# Mutating a minibinder against a type III secretion protein

The target is a type III secretion protein from Paraburkholderia.

Target sequence: MKDAMQIRLWTLLVHVRRLRVERRRRLLKEARLRVERAPADTAGQKQAIEHHDAKRGGILAACKNGNAAAMLWRMALRRHDDDRFPLEDALSRALHVERQAQAEAERASRALQREMLGEDDARTRVRGLKAAQHCDDDPDA

Starting binder sequence: SEREELLRIKRQFQRNIRKLERMIRRTQRRIRNGIGSREKNLRDLRELKMLKRMGQRFLGEVEDKLQ

Co-folded model of the target and the binder:
Amino acid sequence: MKDAMQIRLWTLLVHVRRLRVERRRRLLKEARLRVERAPADTAGQKQAIEHHDAKRGGILAACKNGNAAAMLWRMALRRHDDDRFPLEDALSRALHVERQAQAEAERASRALQREMLGEDDARTRVRGLKAAQHCDDDPDA
Amino acid sequence: SEREELLRIKRQFQRNIRKLERMIRRTQRRIRNGIGSREKNLRDLRELKMLKRMGQRFLGEVEDKLQ
Repeated sequence: MKDAMQIRLWTLLVHVRRLRVERRRRLLKEARLRVERAPADTAGQKQAIEHHDAKRGGILAACKNGNAAAMLWRMALRRHDDDRFPLEDALSRALHVERQAQAEAERASRALQREMLGEDDARTRVRGLKAAQHCDDDPDA
Repeated sequence: SEREELLRIKRQFQRNIRKLERMIRRTQRRIRNGIGSREKNLRDLRELKMLKRMGQRFLGEVEDKLQ
């Protein structure tokens, strides 16, 4: 009687912990999708910086021409160099998002592992209780 | 859904705890009336109270997930 109640309670707990494992699997899948998608923004910001840097040589050459427009080209070069800072900031933010996505996926993986161990512990307890019940059964003959 | 499954499990825990409470009351009556072995009845009562506490703890895990 008491053995059957103990097995029943632990079996119910196995079901609760299985539901928690299923939820953690969904959360990990979602975190991994964010890790998979984050590099696209980083790549876009790197390309923006590369395209910006590629234009600099032409502006510099215009500055060295020595004609009446040289001062205007020096102002253009300075503005071009100043415009690089916002691009660097955008890249830095994209890299941070990428690192945060990776950290979140690692946390989700560890949380899933912990819940899987908890379910396994409960399942092992149920098996042990059932085995002990068979040893303790006393047939009325 | 997950919530529906948790509510069903919650109800099962509650039913089992109520059954344990009935078994505890029955054992307490046997002790009062001198029915059966006193040593066995006291051991049974201890075990039933332990199982009730265990069920209450497990029910708490379900209720935490529902809130």

All structures and binding effects here are computed, and only experiments could confirm them.

## 1. Positions 20 and 62

Binder L20 rests against target M5, and binder V62 against target V16. What happens with L to Y at position 20 and V to K at position 62?

The pair is predicted to destabilize the complex severely, so the starting design remains the current lead. No reliable binding arrangement emerges. A bulky ring or a charge may fit poorly against these nonpolar partners, but their effects cannot be separated.

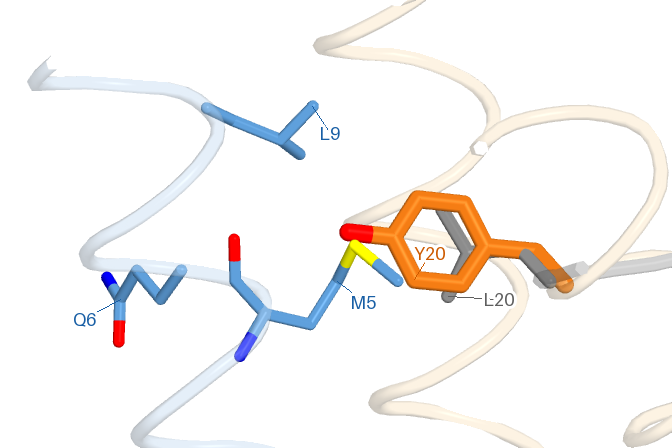
L to Y at position 20, overlaid on the earlier pose, with the old side chain gray, the new one orange and target M5, Q6 and L9 blue. Here and below, any dashes link polar atoms that lie close in one sampled model; the text follows the consensus of the predictions, so the two can differ.

## 2. Position 62

What about V to A at position 62 alone, which keeps the side chain facing target V16 nonpolar?

This is expected to hurt badly, and the binder can no longer be placed with confidence. Alanine lacks two of valine's methyl groups, and this version of the interface may have little packing to spare.

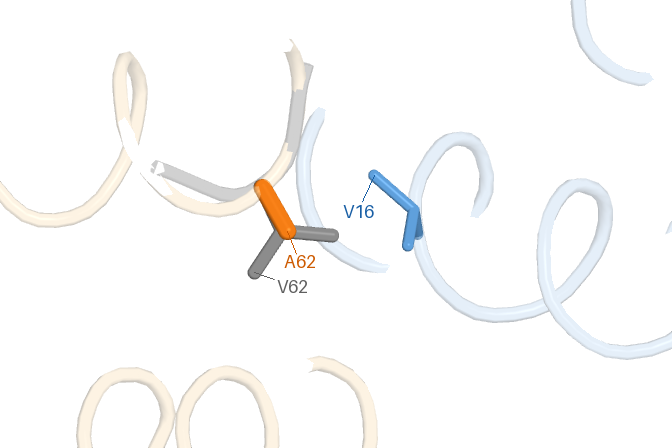
V to A at position 62, overlaid on the earlier pose beside target V16.

## 3. Positions 9 and 51

Binder I9 sits among target L12, H15 and V16, while binder L51 meets target K2, M5 and Q6. How do I to M at position 9 and L to R at position 51 fare?

Together they are predicted to destabilize the complex greatly, leaving no trustworthy contacts to inspect. Arginine may be repelled by target K2, or flexible methionine may fill the space less well than branched isoleucine.

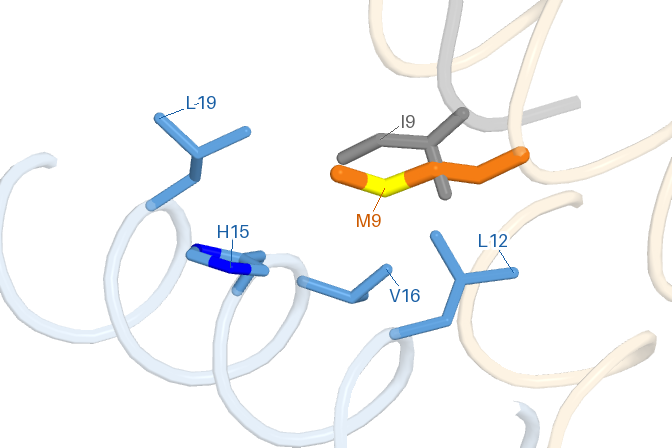
I to M at position 9, with target L12, H15, V16 and L19.

## 4. Positions 13 and 16

On the binder's first helix, F13 touches target L9 and L12, and N16 touches target M5 and hydrogen-bonds to target R8. What follows from F to L at position 13 with N to M at position 16?

The design is expected to hurt binding considerably, and its placement is uncertain. Losing the aromatic surface, the hydrogen bond or both could be responsible.

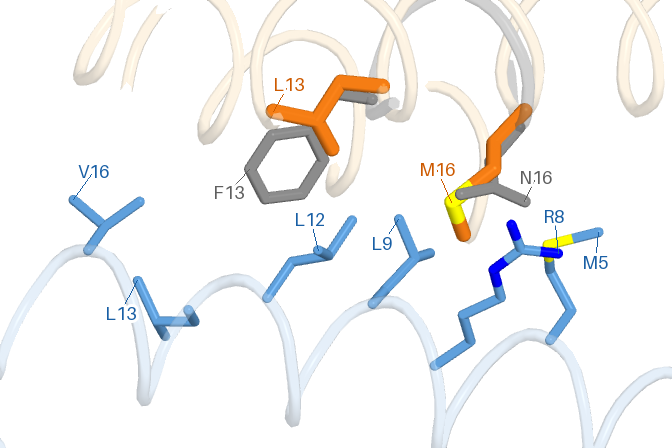
F to L at position 13 and N to M at position 16, with target residues including M5, R8, L9 and L12.

## 5. Position 2

Near the binder's amino terminus, E2 forms a salt bridge with target R26. What does E to Y at position 2 do?

It is predicted to destabilize the complex sharply, with no dependable bound structure. Tyrosine cannot supply the negative charge that probably suits this arginine-rich stretch of the target.

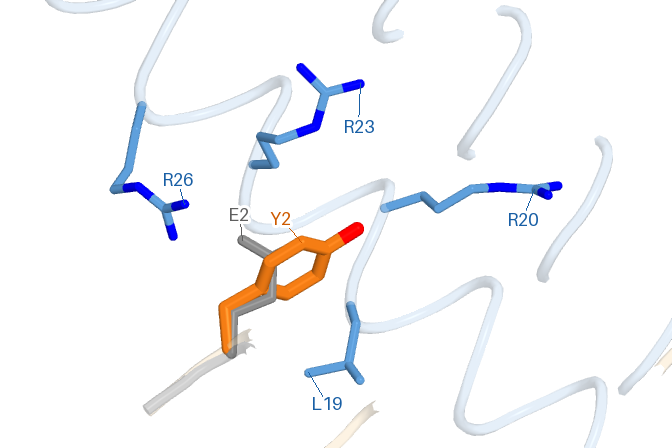
E to Y at position 2, overlaid on the earlier pose near target L19, R20, R23 and R26.

## 6. Positions 16 and 47

Binder N16 contacts target M5 and R8, and E47, on the binder's second helix, forms a salt bridge with target K2. What should we expect from N to S at position 16 and E to K at position 47?

The pair is predicted to stabilize the complex, and this design becomes the current lead. Serine keeps the contact with target M5 and the hydrogen bond to R8. Lysine still lies against target K2 but pairs with target D3. That charge arrangement may fit better, though this comparison cannot credit either mutation alone.

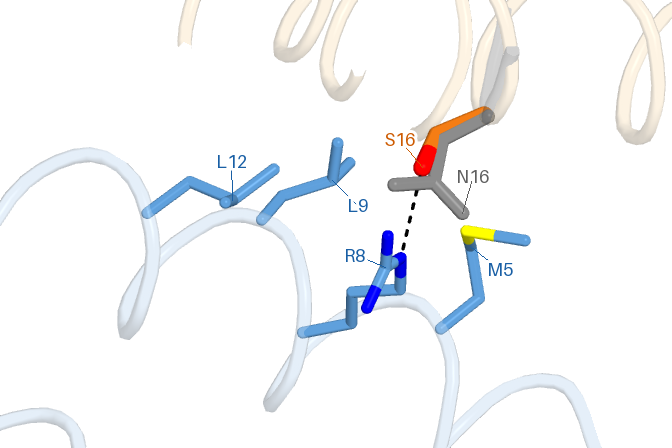
N to S at position 16, with target M5, R8, L9 and L12.

## 7. Position 47

Binder K47 now pairs with target D3. What if we keep the serine and make K to E at position 47?

The reversal is expected to hurt, so lysine stays. Glutamate regains its salt bridge with target K2 but offers none to D3. Position 47 therefore matters by itself, perhaps because an acid sits unfavorably near the target's aspartate.

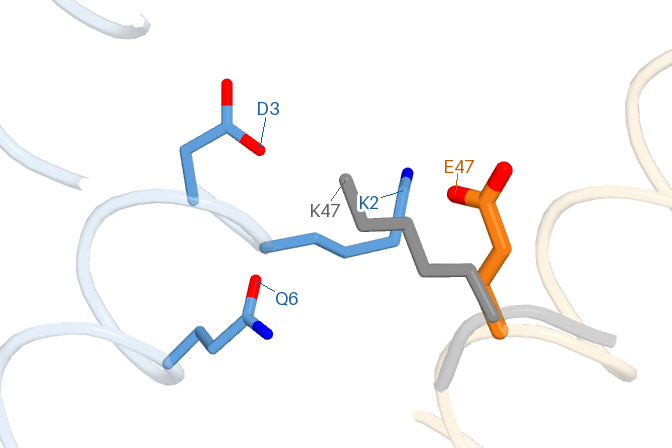
K to E at position 47, with target K2, D3 and Q6.

## 8. Position 54

Binder M54 lies against the ring of target W10. How does the complex respond to M to R at position 54?

A large destabilization is predicted. Arginine hydrogen-bonds to target Q6, but loses the tryptophan contact and approaches target R125. The new bond probably cannot repay the lost packing and added repulsion.

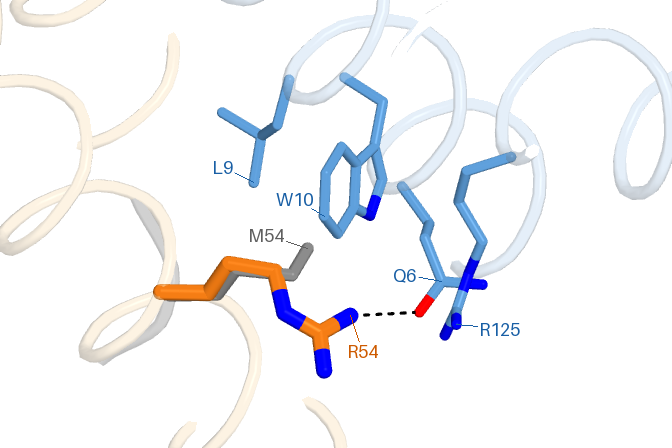
M to R at position 54, with target Q6, L9, W10 and R125.

## 9. Position 65

Toward the end of the binder's second helix, K65 touches target R20, another positive residue. What comes of K to M at position 65?

This mutation is expected to help, and it joins the current lead. Methionine nestles against target L19, R20 and R23, with a backbone hydrogen bond to R23. Relief of repulsion and broader packing likely both contribute, even though binder E5 now sits near the like-charged target E22.

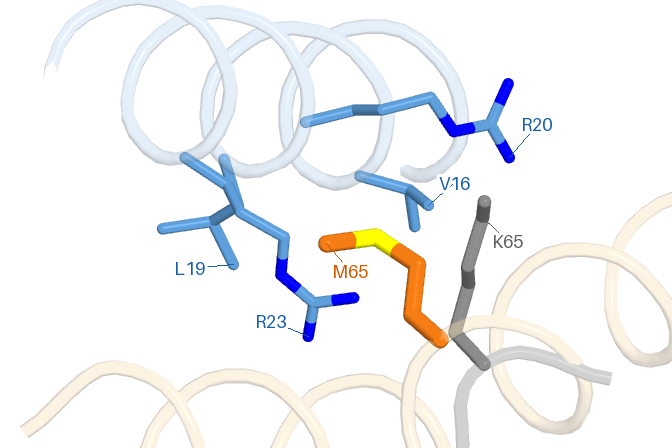
K to M at position 65, with target V16, L19, R20 and R23.

## 10. Position 58

Binder F58 covers target L9, W10 and L13. What does a larger ring bring, with F to W at position 58?

Predicted stability hardly changes, and phenylalanine is kept. Tryptophan reaches the same partners, while binder S16 loses touch with target M5 and binder L51 with target K2. Those losses may offset any benefit from the extra surface.

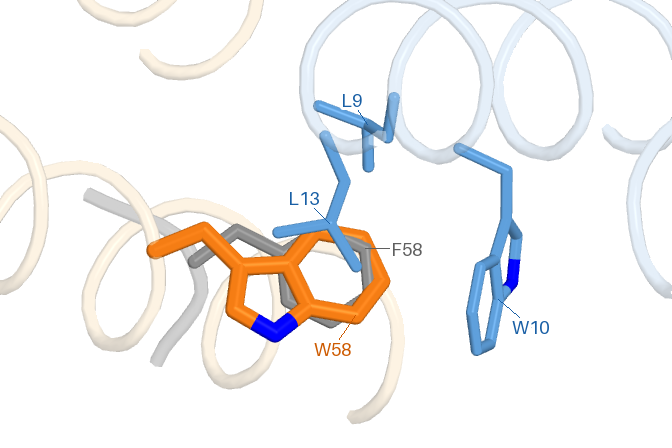
F to W at position 58, with target L9, W10 and L13.

## 11. Position 62

Binder V62 still touches target V16. How does V to A at position 62 play out in the current lead?

This time it is expected to make little difference, and valine stays. Alanine maintains the contact, binder I9 gains one with target L12, and binder E5 is no longer close to target E22. The mutations adopted since design 2 may let the interface tolerate a smaller side chain.

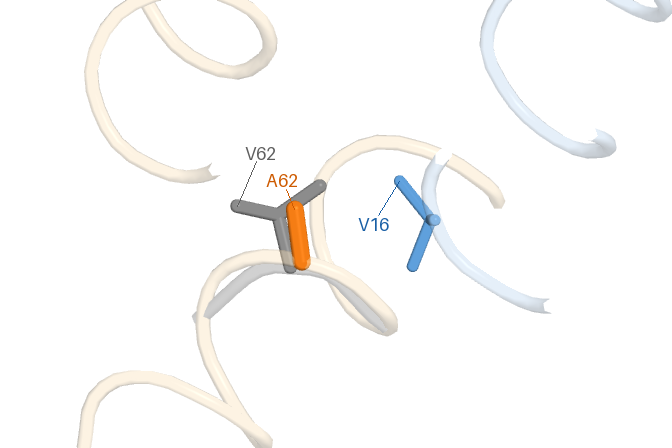
V to A at position 62, beside target V16.

## 12. Positions 16 and 42

Binder S16 touches target M5, whereas binder L42 has no consistent partner. What results from S to V at position 16 and L to E at position 42?

The complex is predicted to be about as stable, so neither is adopted. Valine meets target M5 and L9, and the glutamate makes no lasting contact. Binder Q12 gains a hydrogen bond to target R8, but binder K47 and L51 let go of target D3 and M5, respectively. Gains and losses may cancel.

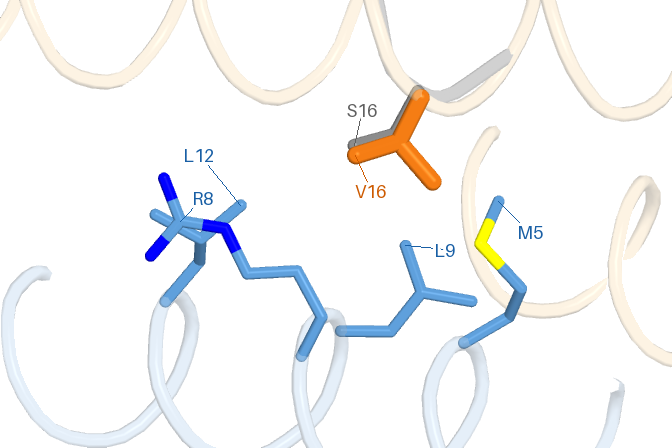
S to V at position 16, with target M5, R8, L9 and L12.

## 13. Position 51

Binder L51 lies among target K2, M5 and Q6. Where does L to F at position 51 take us?

It is expected neither to help nor to hurt, and leucine remains. The ring touches target K2 and Q6 but not M5, while binder K47 loses its salt bridge and binder L48 parts from target K2. The contacts do not explain why these losses cost so little.

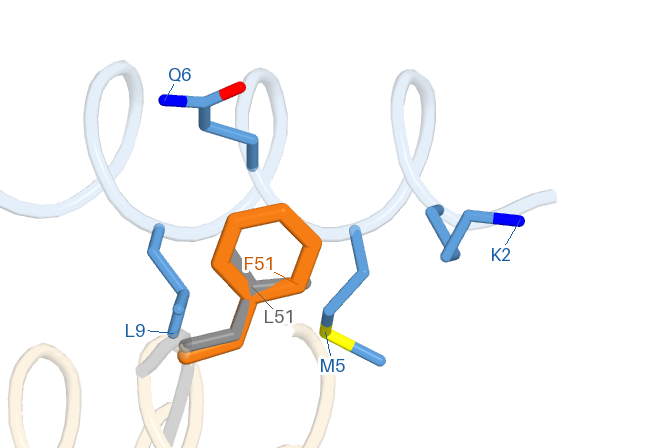
L to F at position 51, with target K2, M5, Q6 and L9.

## 14. Positions 5 and 37

Binder E5 pairs with target R18, touches target L19 and sits near target E22, while S37, in the binder's loop, has no regular partner. What is the effect of E to A at position 5 with S to D at position 37?

Predicted binding stays level, and the current lead stands. Alanine still touches target L19, and the aspartate finds no partner. Removing the glutamate may give up an attraction and a repulsion of similar size.

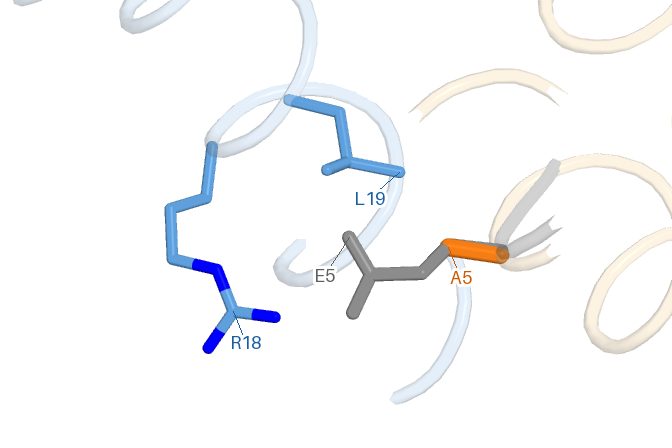
E to A at position 5, with target R18 and L19.

## 15. Positions 5 and 47

Binder E5 and K47 form salt bridges with target R18 and D3, respectively. What happens with E to I at position 5 and K to T at position 47?

Little change in stability is predicted, and neither is carried forward. Both bridges disappear, but isoleucine holds the contact with target L19 and threonine the one with target K2. Neither bridge appears essential here.

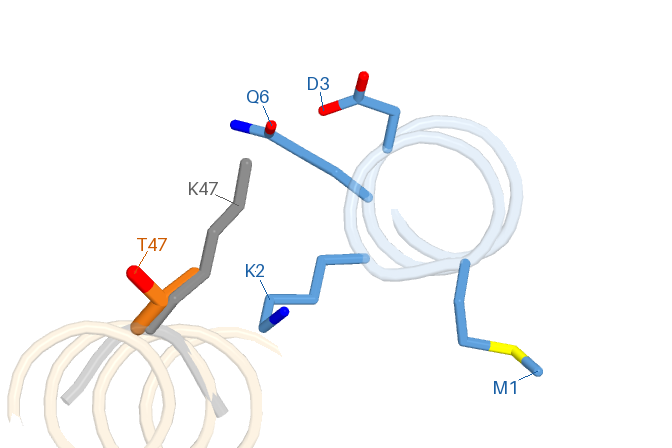
K to T at position 47, with target M1, K2, D3 and Q6.

## 16. Positions 6 and 58

Binder L6 leans on target L19, and binder F58 on target L9, W10 and L13. How would you judge L to Y at position 6 with F to R at position 58?

This design is predicted to destabilize the complex strongly and is set aside. Tyrosine retains target L19, but arginine keeps only target L13 and comes near the positive target R17. Binder E2, S16 and E61 also lose their links to target R23, M5 and R17, respectively. Putting a charge on the nonpolar patch is the likelier cause, though tyrosine may contribute.

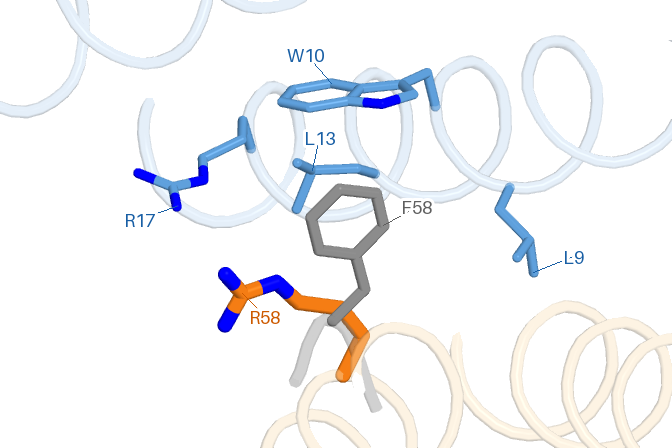
F to R at position 58, with target L9, W10, L13 and R17.

## 17. Position 47

Binder K47 touches target K2 and pairs with target D3. What if the side chain goes entirely, with K to G at position 47?

The expected effect is negligible, and lysine is retained. Glycine only grazes target K2. Taken with the threonine and glutamate results, this suggests that avoiding a negative charge here matters more than making a salt bridge.

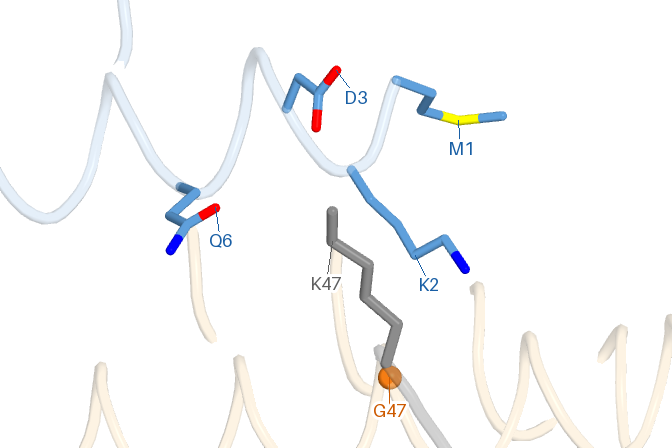
K to G at position 47, with target M1, K2, D3 and Q6.

## What this target wants from a binder

The best overall is design 9, which carries N to S at position 16, E to K at position 47 and K to M at position 65. Its interface is modelled with confidence, and the complex is predicted to be far more stable than at the start.

Final binder sequence: SEREELLRIKRQFQRSIRKLERMIRRTQRRIRNGIGSREKNLRDLRKLKMLKRMGQRFLGEVEDMLQ

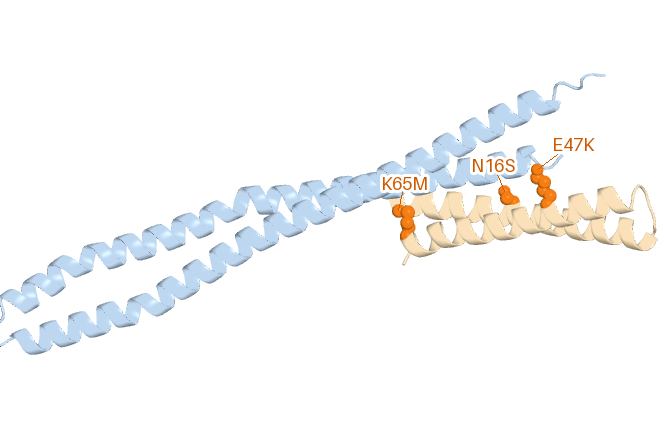
The whole final complex, with the target pale blue, the binder pale orange and side chains that differ from the start as orange spheres.

The predictions favor a nonpolar face along the target's helix: methionine at binder position 54 against target W10, an aromatic ring at 58 over target L9, W10 and L13, and methionine rather than lysine at 65. Binder I9, F13, L20 and L51 extend that face, although the unfavorable mutations at those positions all came in pairs. Position 51 also accepts phenylalanine, and valine is the safer choice at 62, where tolerance of alanine depends on the rest of the design.

Around this face, the predictions favor an acid at binder position 2, facing target R23 and R26. Binder E61 similarly pairs with target R17 and R20, though it is never varied. Binder positions 5 and 47 accept several side chains, and 16 accepts serine or valine. The choices to avoid are glutamate at 47, tyrosine at 2, and arginine in place of the nonpolar packing at 54 and probably at 58.